The target is a protein of the TerB tellurite resistance family, from Hyphomicrobiales; the sequence shown may be a single domain of it. The binder, a nanobody, is modelled against a site formed by the target's helices. Every structure and binding effect here is a computational prediction, with no experimental measurement behind it.

Target: MSALQDGLIWTMVLASAADRDLSPAEVDTMRDLVEHLPVFRGFKADRLPTVTEACATALVADGGLDKVTAFIRKTVPKRFGETAYALACDLIASEGQVRDTEIGVLDLLAELFDIDSLTCAALETAARARYAKP

Starting nanobody: EVQLVESGGGLVQPGGSLRLSCAASGFTISSYFMAWFRQAPGKEREFVAESFLPLYAYYGASVVGRFTMSRDDSKNTVYLQMNSLRAEDTAVYYCAAEYLRDGDGEYDYWGQGTLVTVSS

Predicted structure:
Amino acid sequence: MSALQDGLIWTMVLASAADRDLSPAEVDTMRDLVEHLPVFRGFKADRLPTVTEACATALVADGGLDKVTAFIRKTVPKRFGETAYALACDLIASEGQVRDTEIGVLDLLAELFDIDSLTCAALETAARARYAKP
Amino acid sequence: EVQLVESGGGLVQPGGSLRLSCAASGFTISSYFMAWFRQAPGKEREFVAESFLPLYAYYGASVVGRFTMSRDDSKNTVYLQMNSLRAEDTAVYYCAAEYLRDGDGEYDYWGQGTLVTVSS
């Protein structure tokens, strides 16, 4: 169902574009994840620009964080909460520097999906390991 | 008084197209998830499409690629463009609205529906 996939993409956009600028590297990382992860099987990759632009548009509107959070809550079932968190971690780790706003988004996702602190730490650590630069 | 009024239904041949409209009154759609559902005789109501932004919508698997939802917040109206229609698209189509903050799939308002029949 494409609603789950769109919600997971919005999660990644929220995590990496809290200051509202997606870099070309972040777009490339998001595309790689969408093209290769099983949860995105069947997603048409040419939809990715439309889905990401919709999230960016929602974020700049009045109450934008609330609107984006409502969409993610509605489209991502709790059983995929850890998947959403892991994808957010991947986007954050791919840029190499963690900002305060990105930490706030991870806290928001943990609360939204009721993810315990040990699991959050594990997912963050795994993402940093995978995106470590030489 | 809150109302959602669907229009544009009718009889169409397979492969044809129809455009449905849903005009809202008594509330402003800009703060709502607006959705289309359909129900064929003897079947459960099926999700068709939903949008909360003017240029963005998402779709049920059975209609993706064939149907396009749009909304015009300035006219307080949503639309469903249905292309490449098939016999299995025959149903009553309903417009629904859910307050944006809730996001729980519990729609606050429903229209009475408009009948779409796809047959030769």
């Amino acid at each position: 169902m494409s609603a789950l996939q769109d919600g997971l993409i919005w999660t990644m956009v929220l995590a990496s574009a809290a200051d509202r600028d997606l870099s070309p590297a972040e777009v490339d990382t998001m595309r790689d994840l969408v093209e290769h992860l099983p949860v995105f099987r069947g997603f048409k990759a040419d939809r990715l620009p439309t889905v990401t632009e919709a999230c960016a548009t929602a974020l700049v509107a009045d109450g934008g964080l609330d609107k984006v959070t409502a969409f993610i809550r509605k489209t991502v079932p709790k059983r995929f909460g850890e998947t959403a968190y892991a994808l957010a971690c991947d986007l954050i780790a791919s840029e190499g520097q963690v900002r305060d706003t990105e930490i706030g988004v991870l806290d928001l996702l943990a609360e939204l999906f009721d993810i315990d602190s040990l699991t959050c730490a594990a997912l963050e650590t795994a993402a940093r390991a995978r995106y470590a630069k030489p | 008084e809150v109302q959602l009024v669907e229009s544009g239904g009718g009889l169409v041949q397979p492969g044809g197209s129809l455009r449905l409209s849903c005009a809202a009154s008594g509330f402003t759609i800009s703060s709502y998830f607006m959705a289309w559902f359909r129900q064929a005789p003897g079947k459960e109501r099926e999700f068709v499409a939903e949008s909360f932004l003017p240029l963005y919508a998402y779709y049920g698997a059975s209609v993706v690629g064939r149907f396009t939802m749009s909304r015009d917040d300035s006219k307080n109206t949503v639309y469903l463009q249905m292309n490449s229609l098939r016999a299995e698209d025959t149903a009553v189509y309903y417009c629904a609205a859910e307050y944006l903050r809730d996001g729980d799939g519990e729609y606050d308002y429903w229209g009475q529906g408009t009948l779409v029949t796809v047959s030769s």

Residues are numbered sequentially along each chain, without an antibody numbering scheme. The site combines nonpolar target residues, including W10, A54, A58, A70 and F71, with charged ones, including D6, D66, K67 and K74. Substitutions are always in the binder. Each mutant is built from, and compared with, the best design so far: the incumbent.

## Mutant 1

If we introduce Y56E and G103D, does predicted binding go down? Y56, in CDR2, hydrogen-bonds to target D6 and lies against A54 and F71. G103, in CDR3, grazes target R73 and K74.

Prediction: No, it holds about steady, and the starting design stays. E56 only brushes target R47, and D103 target R73. The pose shifts, bringing binder P54 and L55 against target A54, which may offset the lost ring.

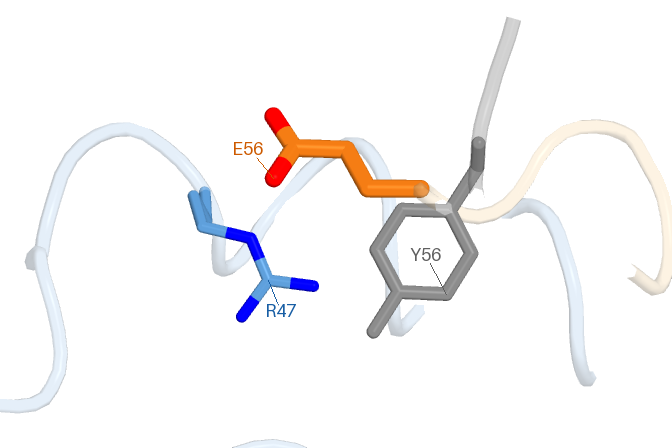
Y56E near target R47, with the old binder overlaid on the new pose, the old side chain gray, the new one orange and target residues blue. These views use one predicted model apiece and draw its polar contacts as dashes; only those that persist from model to model count as bonds in the text.

## Mutant 2

Do F33N and E50F compromise predicted binding? F33, in CDR1, rests on target A70, F71 and K74. E50, in CDR2, forms a salt bridge with that lysine.

Prediction: Yes, severely. No reliable pose emerges. Removing both a nonpolar ring and a countercharge probably leaves target K74 and its surroundings poorly matched.

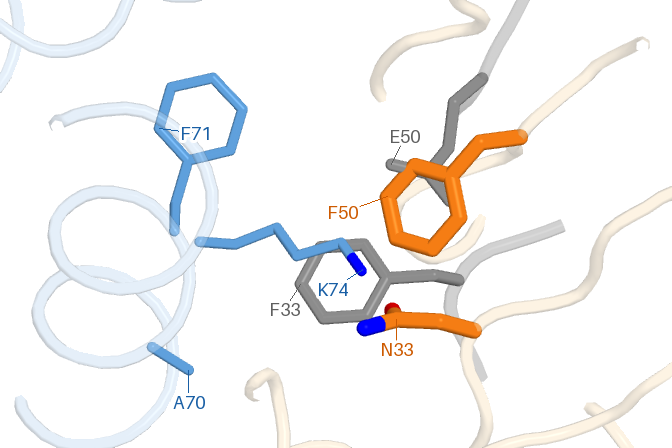
F33N and E50F with target A70, F71 and K74.

## Mutant 3

How do F52L and L53I alter the modelled interaction? In CDR2, F52 sits against target W10 and F71, and L53 against target A58.

Prediction: It is greatly enhanced, and this mutant becomes the incumbent. L52 meets target K67, while I53 touches W10 and A58. Binder S30 gains a backbone hydrogen bond to target K67, and binder L100 moves from K67 to A70. The smaller leucine and reshaped neighbor may seat the loops better, though neither can be credited alone.

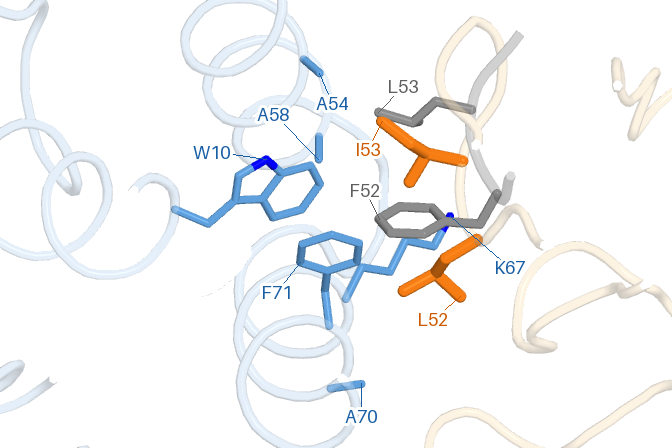
F52L and L53I with target W10, A54, A58, K67, A70 and F71.

## Mutant 4

What would you anticipate from L100I and R101G in CDR3? Contacts vary a little between models of one design; here L100 touches target D66 and A70, while R101 has no lasting partner.

Prediction: An improvement, so both substitutions are carried forward. I100 adds target K67 to its contacts, and G101 remains unengaged. Isoleucine may fit the lysine's hydrocarbon stem better, or glycine may ease the loop into place.

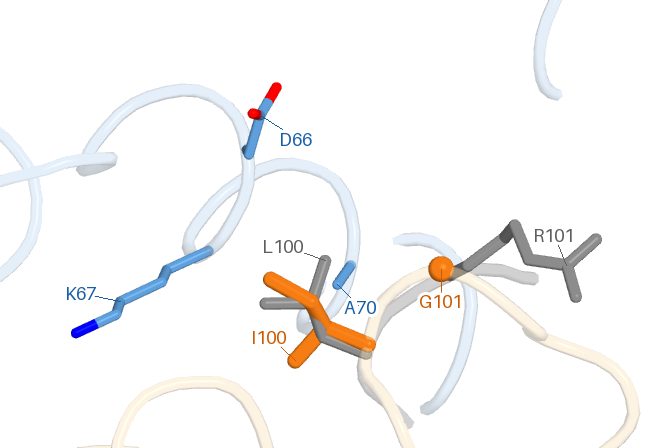
L100I and R101G with target D66, K67 and A70.

## Mutant 5

How does the L52F, I100F variant compare with the incumbent in predicted affinity? L52 now lies against target K67 and F71, and I100 against target D66, K67 and A70.

Prediction: It falls far short. F100 keeps the same partners, but F52 loses target F71. The rings may be too bulky for close seating around target K67.

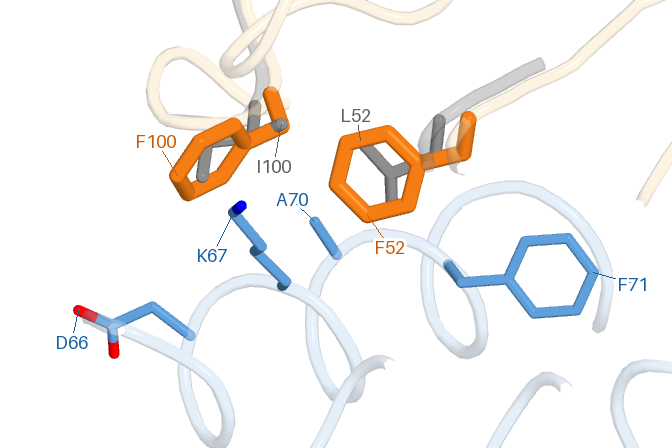
I100F and L52F with target D66, K67, A70 and F71.

## Mutant 6

If we introduce I53F and Y58L in CDR2, does predicted binding go down? I53 now covers target A54 and A58, and Y58 rests on target A3 and F71.

Prediction: Yes, it drops. F53 spreads across target W10, A58, K67, V68 and F71, and L58 adds target D6. Binder L52, however, loses F71, perhaps crowded out by the new ring. More contacts need not mean a better fit.

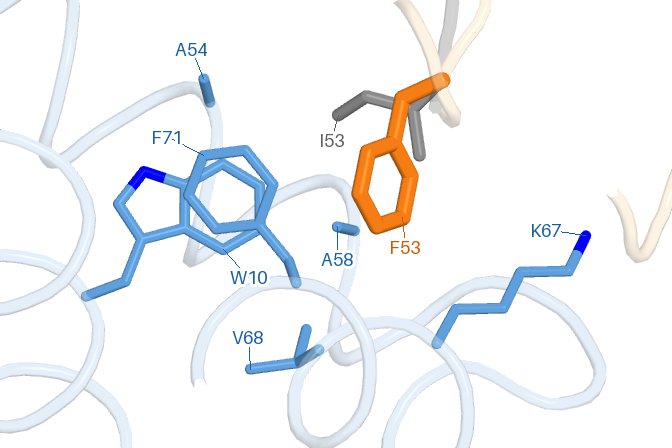
I53F with target W10, A54, A58, K67, V68 and F71.

## Mutant 7

Do S30D and Y59R compromise predicted binding? S30, in CDR1, makes a backbone hydrogen bond with target K67; Y59, in CDR2, has no consistent target contact.

Prediction: Yes, binding is compromised. D30 preserves the bond and R59 stays off the target, so the contacts leave this decline unexplained.

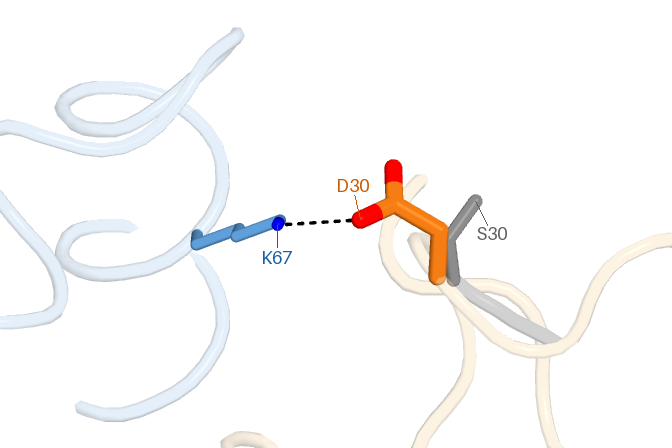
S30D with target K67.

## Mutant 8

How do F33Y and I100L alter the modelled interaction? F33 lies on target A70, F71 and K74, and I100 on target D66, K67 and A70.

Prediction: It is greatly diminished. Y33 hydrogen-bonds to the target backbone at A70 and F71 but no longer packs against F71. L100 retains only target A70. Leucine served in earlier incumbents, so the added hydroxyl, a possible misfit on this nonpolar patch, is a plausible suspect.

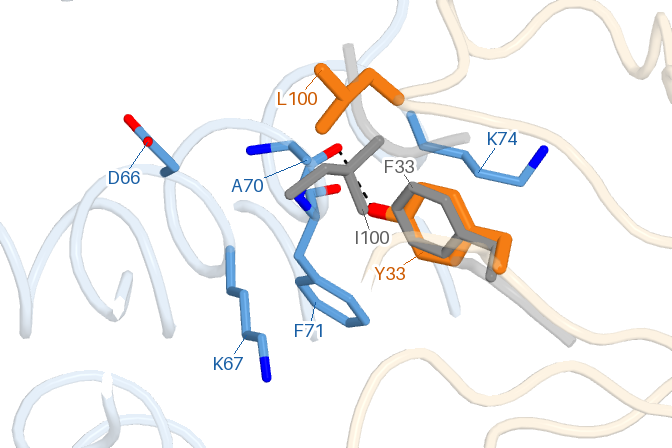
F33Y and I100L with target D66, K67, A70, F71 and K74.

## Mutant 9

What would you anticipate from L52Q and Y107W? L52 contacts target K67 and F71, and Y107, in CDR3, hydrogen-bonds to target K74.

Prediction: A steep decline, with no dependable pose. Glutamine brings a polar amide to a nonpolar contact, and tryptophan lacks tyrosine's hydroxyl; either could be responsible.

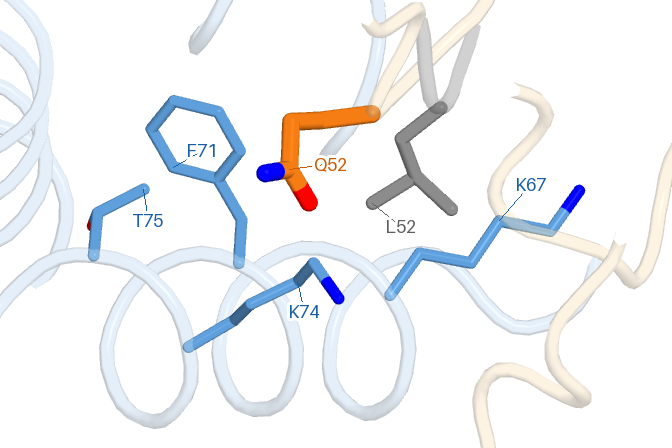
L52Q with target K67, F71, K74 and T75.

## Mutant 10

How does the E98L, I100V variant compare with the incumbent in predicted affinity? E98, in CDR3, forms a salt bridge with target K74, and I100 touches target D66, K67 and A70.

Prediction: It matches closely, and the incumbent stays. L98 leans on target K74, V100 keeps only A70, and binder I53 picks up target T57. This salt bridge appears dispensable, perhaps because binder E50 still supplies a countercharge.

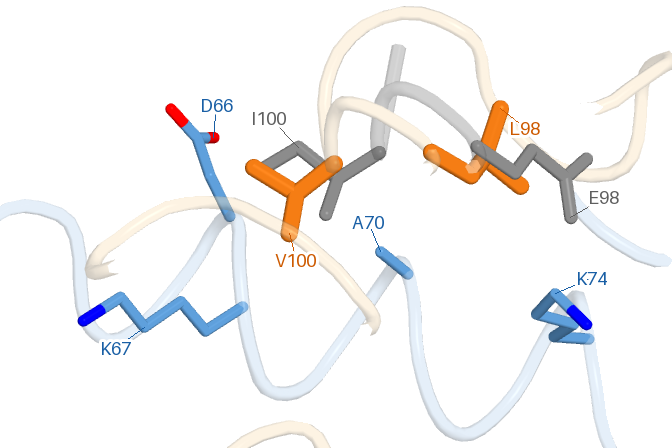
I100V and E98L with target D66, K67, A70 and K74.

## Mutant 11

If we introduce L52F and I53L, restoring the starting residues, does predicted binding go down? L52 meets target K67 and F71, and I53 target A54 and A58.

Prediction: Yes, sharply. F52 touches target W10 and K67, and L53 only A58. Binder S30 loses its hydrogen bond and I100 lets go of target D66, although E98 gains packing against K74. Mirroring mutant 3, this suggests that the pair helps position the other loops.

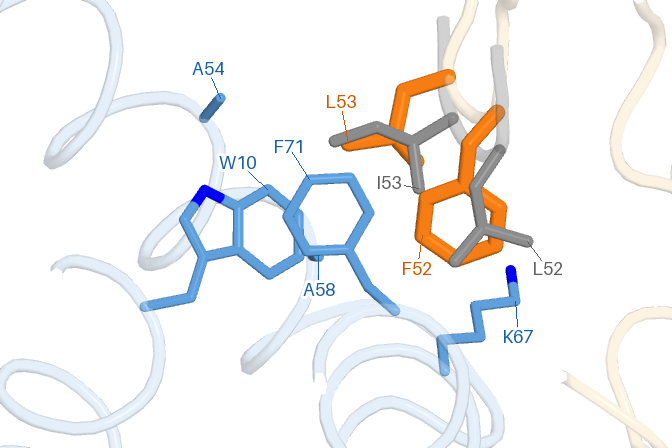
I53L and L52F with target W10, A54, A58, K67 and F71.

## Mutant 12

Do E50D and Y58K compromise predicted binding? E50 both lies against target K74 and pairs with its charge. Y58 covers target A3 and F71.

Prediction: Yes, heavily. The shorter D50 keeps the salt bridge but loses the packing. K58 reaches the same partners as tyrosine, yet a flexible, charged chain probably suits them less well.

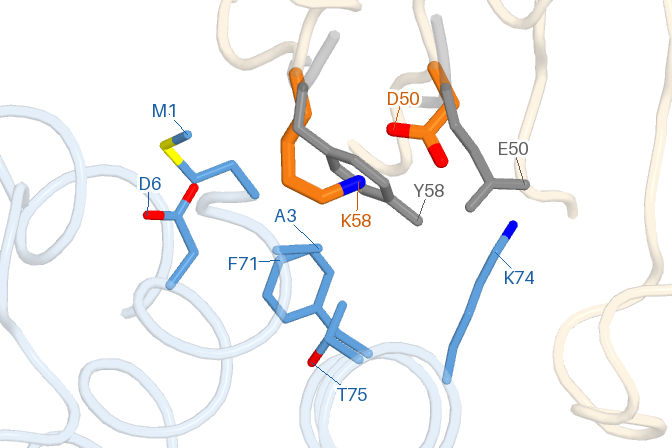
Y58K and E50D with target M1, A3, D6, F71, K74 and T75.

## Mutant 13

How do F33L and Y56N alter the modelled interaction? F33 rests on target A70, F71 and K74. Y56 hydrogen-bonds to target D6 and touches W10, A54 and F71.

Prediction: It is much diminished, and no trustworthy pose is found. Losing both rings beside target F71 may strip away too much nonpolar surface. Mutant 1 tolerates losing Y56, which hints at F33, though that mutant has a different background and pose.

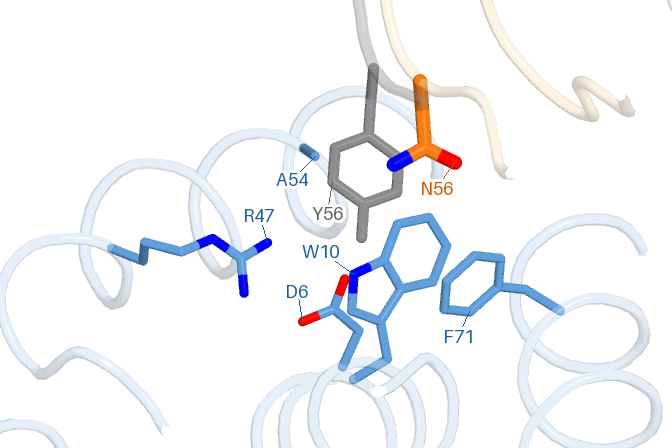
Y56N with target D6, W10, R47, A54 and F71.

## Mutant 14

What would you anticipate from E50Q and I53T? E50 forms its salt bridge with target K74, and I53 sits on target A54 and A58.

Prediction: A large decline. Q50 still touches target K74 but cannot pair with its charge, and binder Y107 loses its hydrogen bond there. T53 merely skims target A58, while binder L55 gains target T57. Lost charge and reduced nonpolar contact may both contribute.

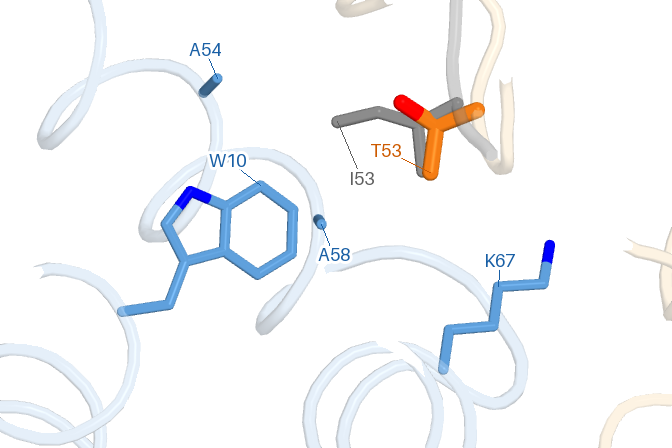
I53T with target W10, A54, A58 and K67.

## Mutant 15

How does the L52V, I100S variant compare with the incumbent in predicted affinity? L52 contacts target K67 and F71, and I100 target D66, K67 and A70.

Prediction: It falls far short. V52 trades target K67 for W10, and S100 keeps only K67. New packing by binder I53 on target T57, and Y56 on target D6, does not compensate. The smaller side chains probably leave the interface underfilled.

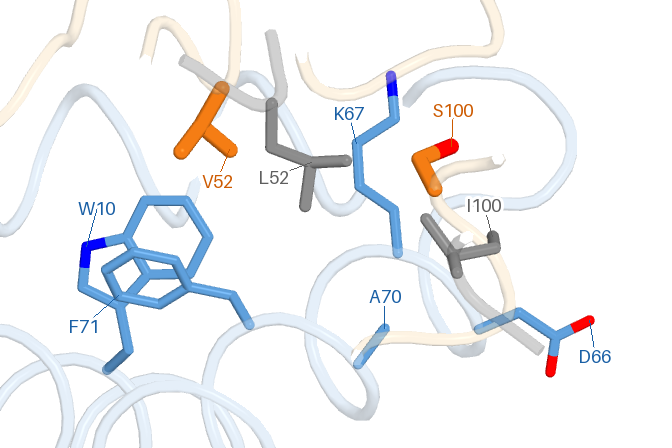
I100S and L52V with target W10, D66, K67, A70 and F71.

## What the target wants

The best design is mutant 4, which carries F52L, L53I, L100I and R101G and is predicted to bind far better than the start.

Final nanobody: EVQLVESGGGLVQPGGSLRLSCAASGFTISSYFMAWFRQAPGKEREFVAESLIPLYAYYGASVVGRFTMSRDDSKNTVYLQMNSLRAEDTAVYYCAAEYIGDGDGEYDYWGQGTLVTVSS

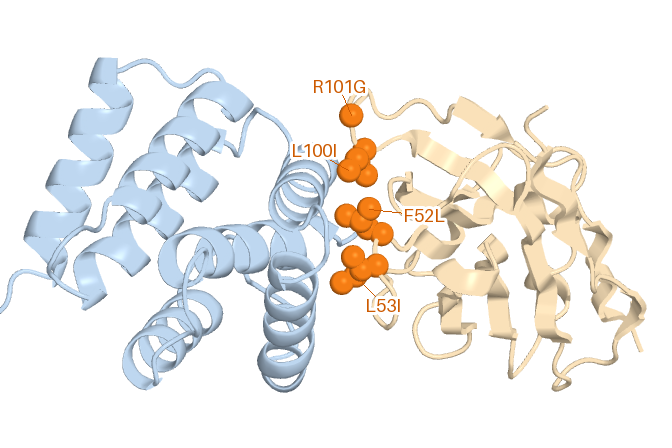
The whole final complex, with the target pale blue, the binder pale orange and side chains that differ from the start as orange spheres.

Because substitutions come in pairs, each position's preference is an inference. The predictions favor medium-sized aliphatic side chains in the binder: L52 against target K67 and F71, I53 against target A54 and A58, and isoleucine or possibly valine at 100, against target A70. They favor keeping binder F33, Y56 and Y58 around target F71, although Y56 is replaceable in the starting design. At target K74 they favor glutamate at binder 50, supported by Y107, while 98 can accept leucine. Binder S30 adds a backbone hydrogen bond to target K67.

The predictions argue against aromatic or polar side chains at binder 52, 53 and 100, against shrinking 52 further, and against replacing F33 or E50, even with close relatives.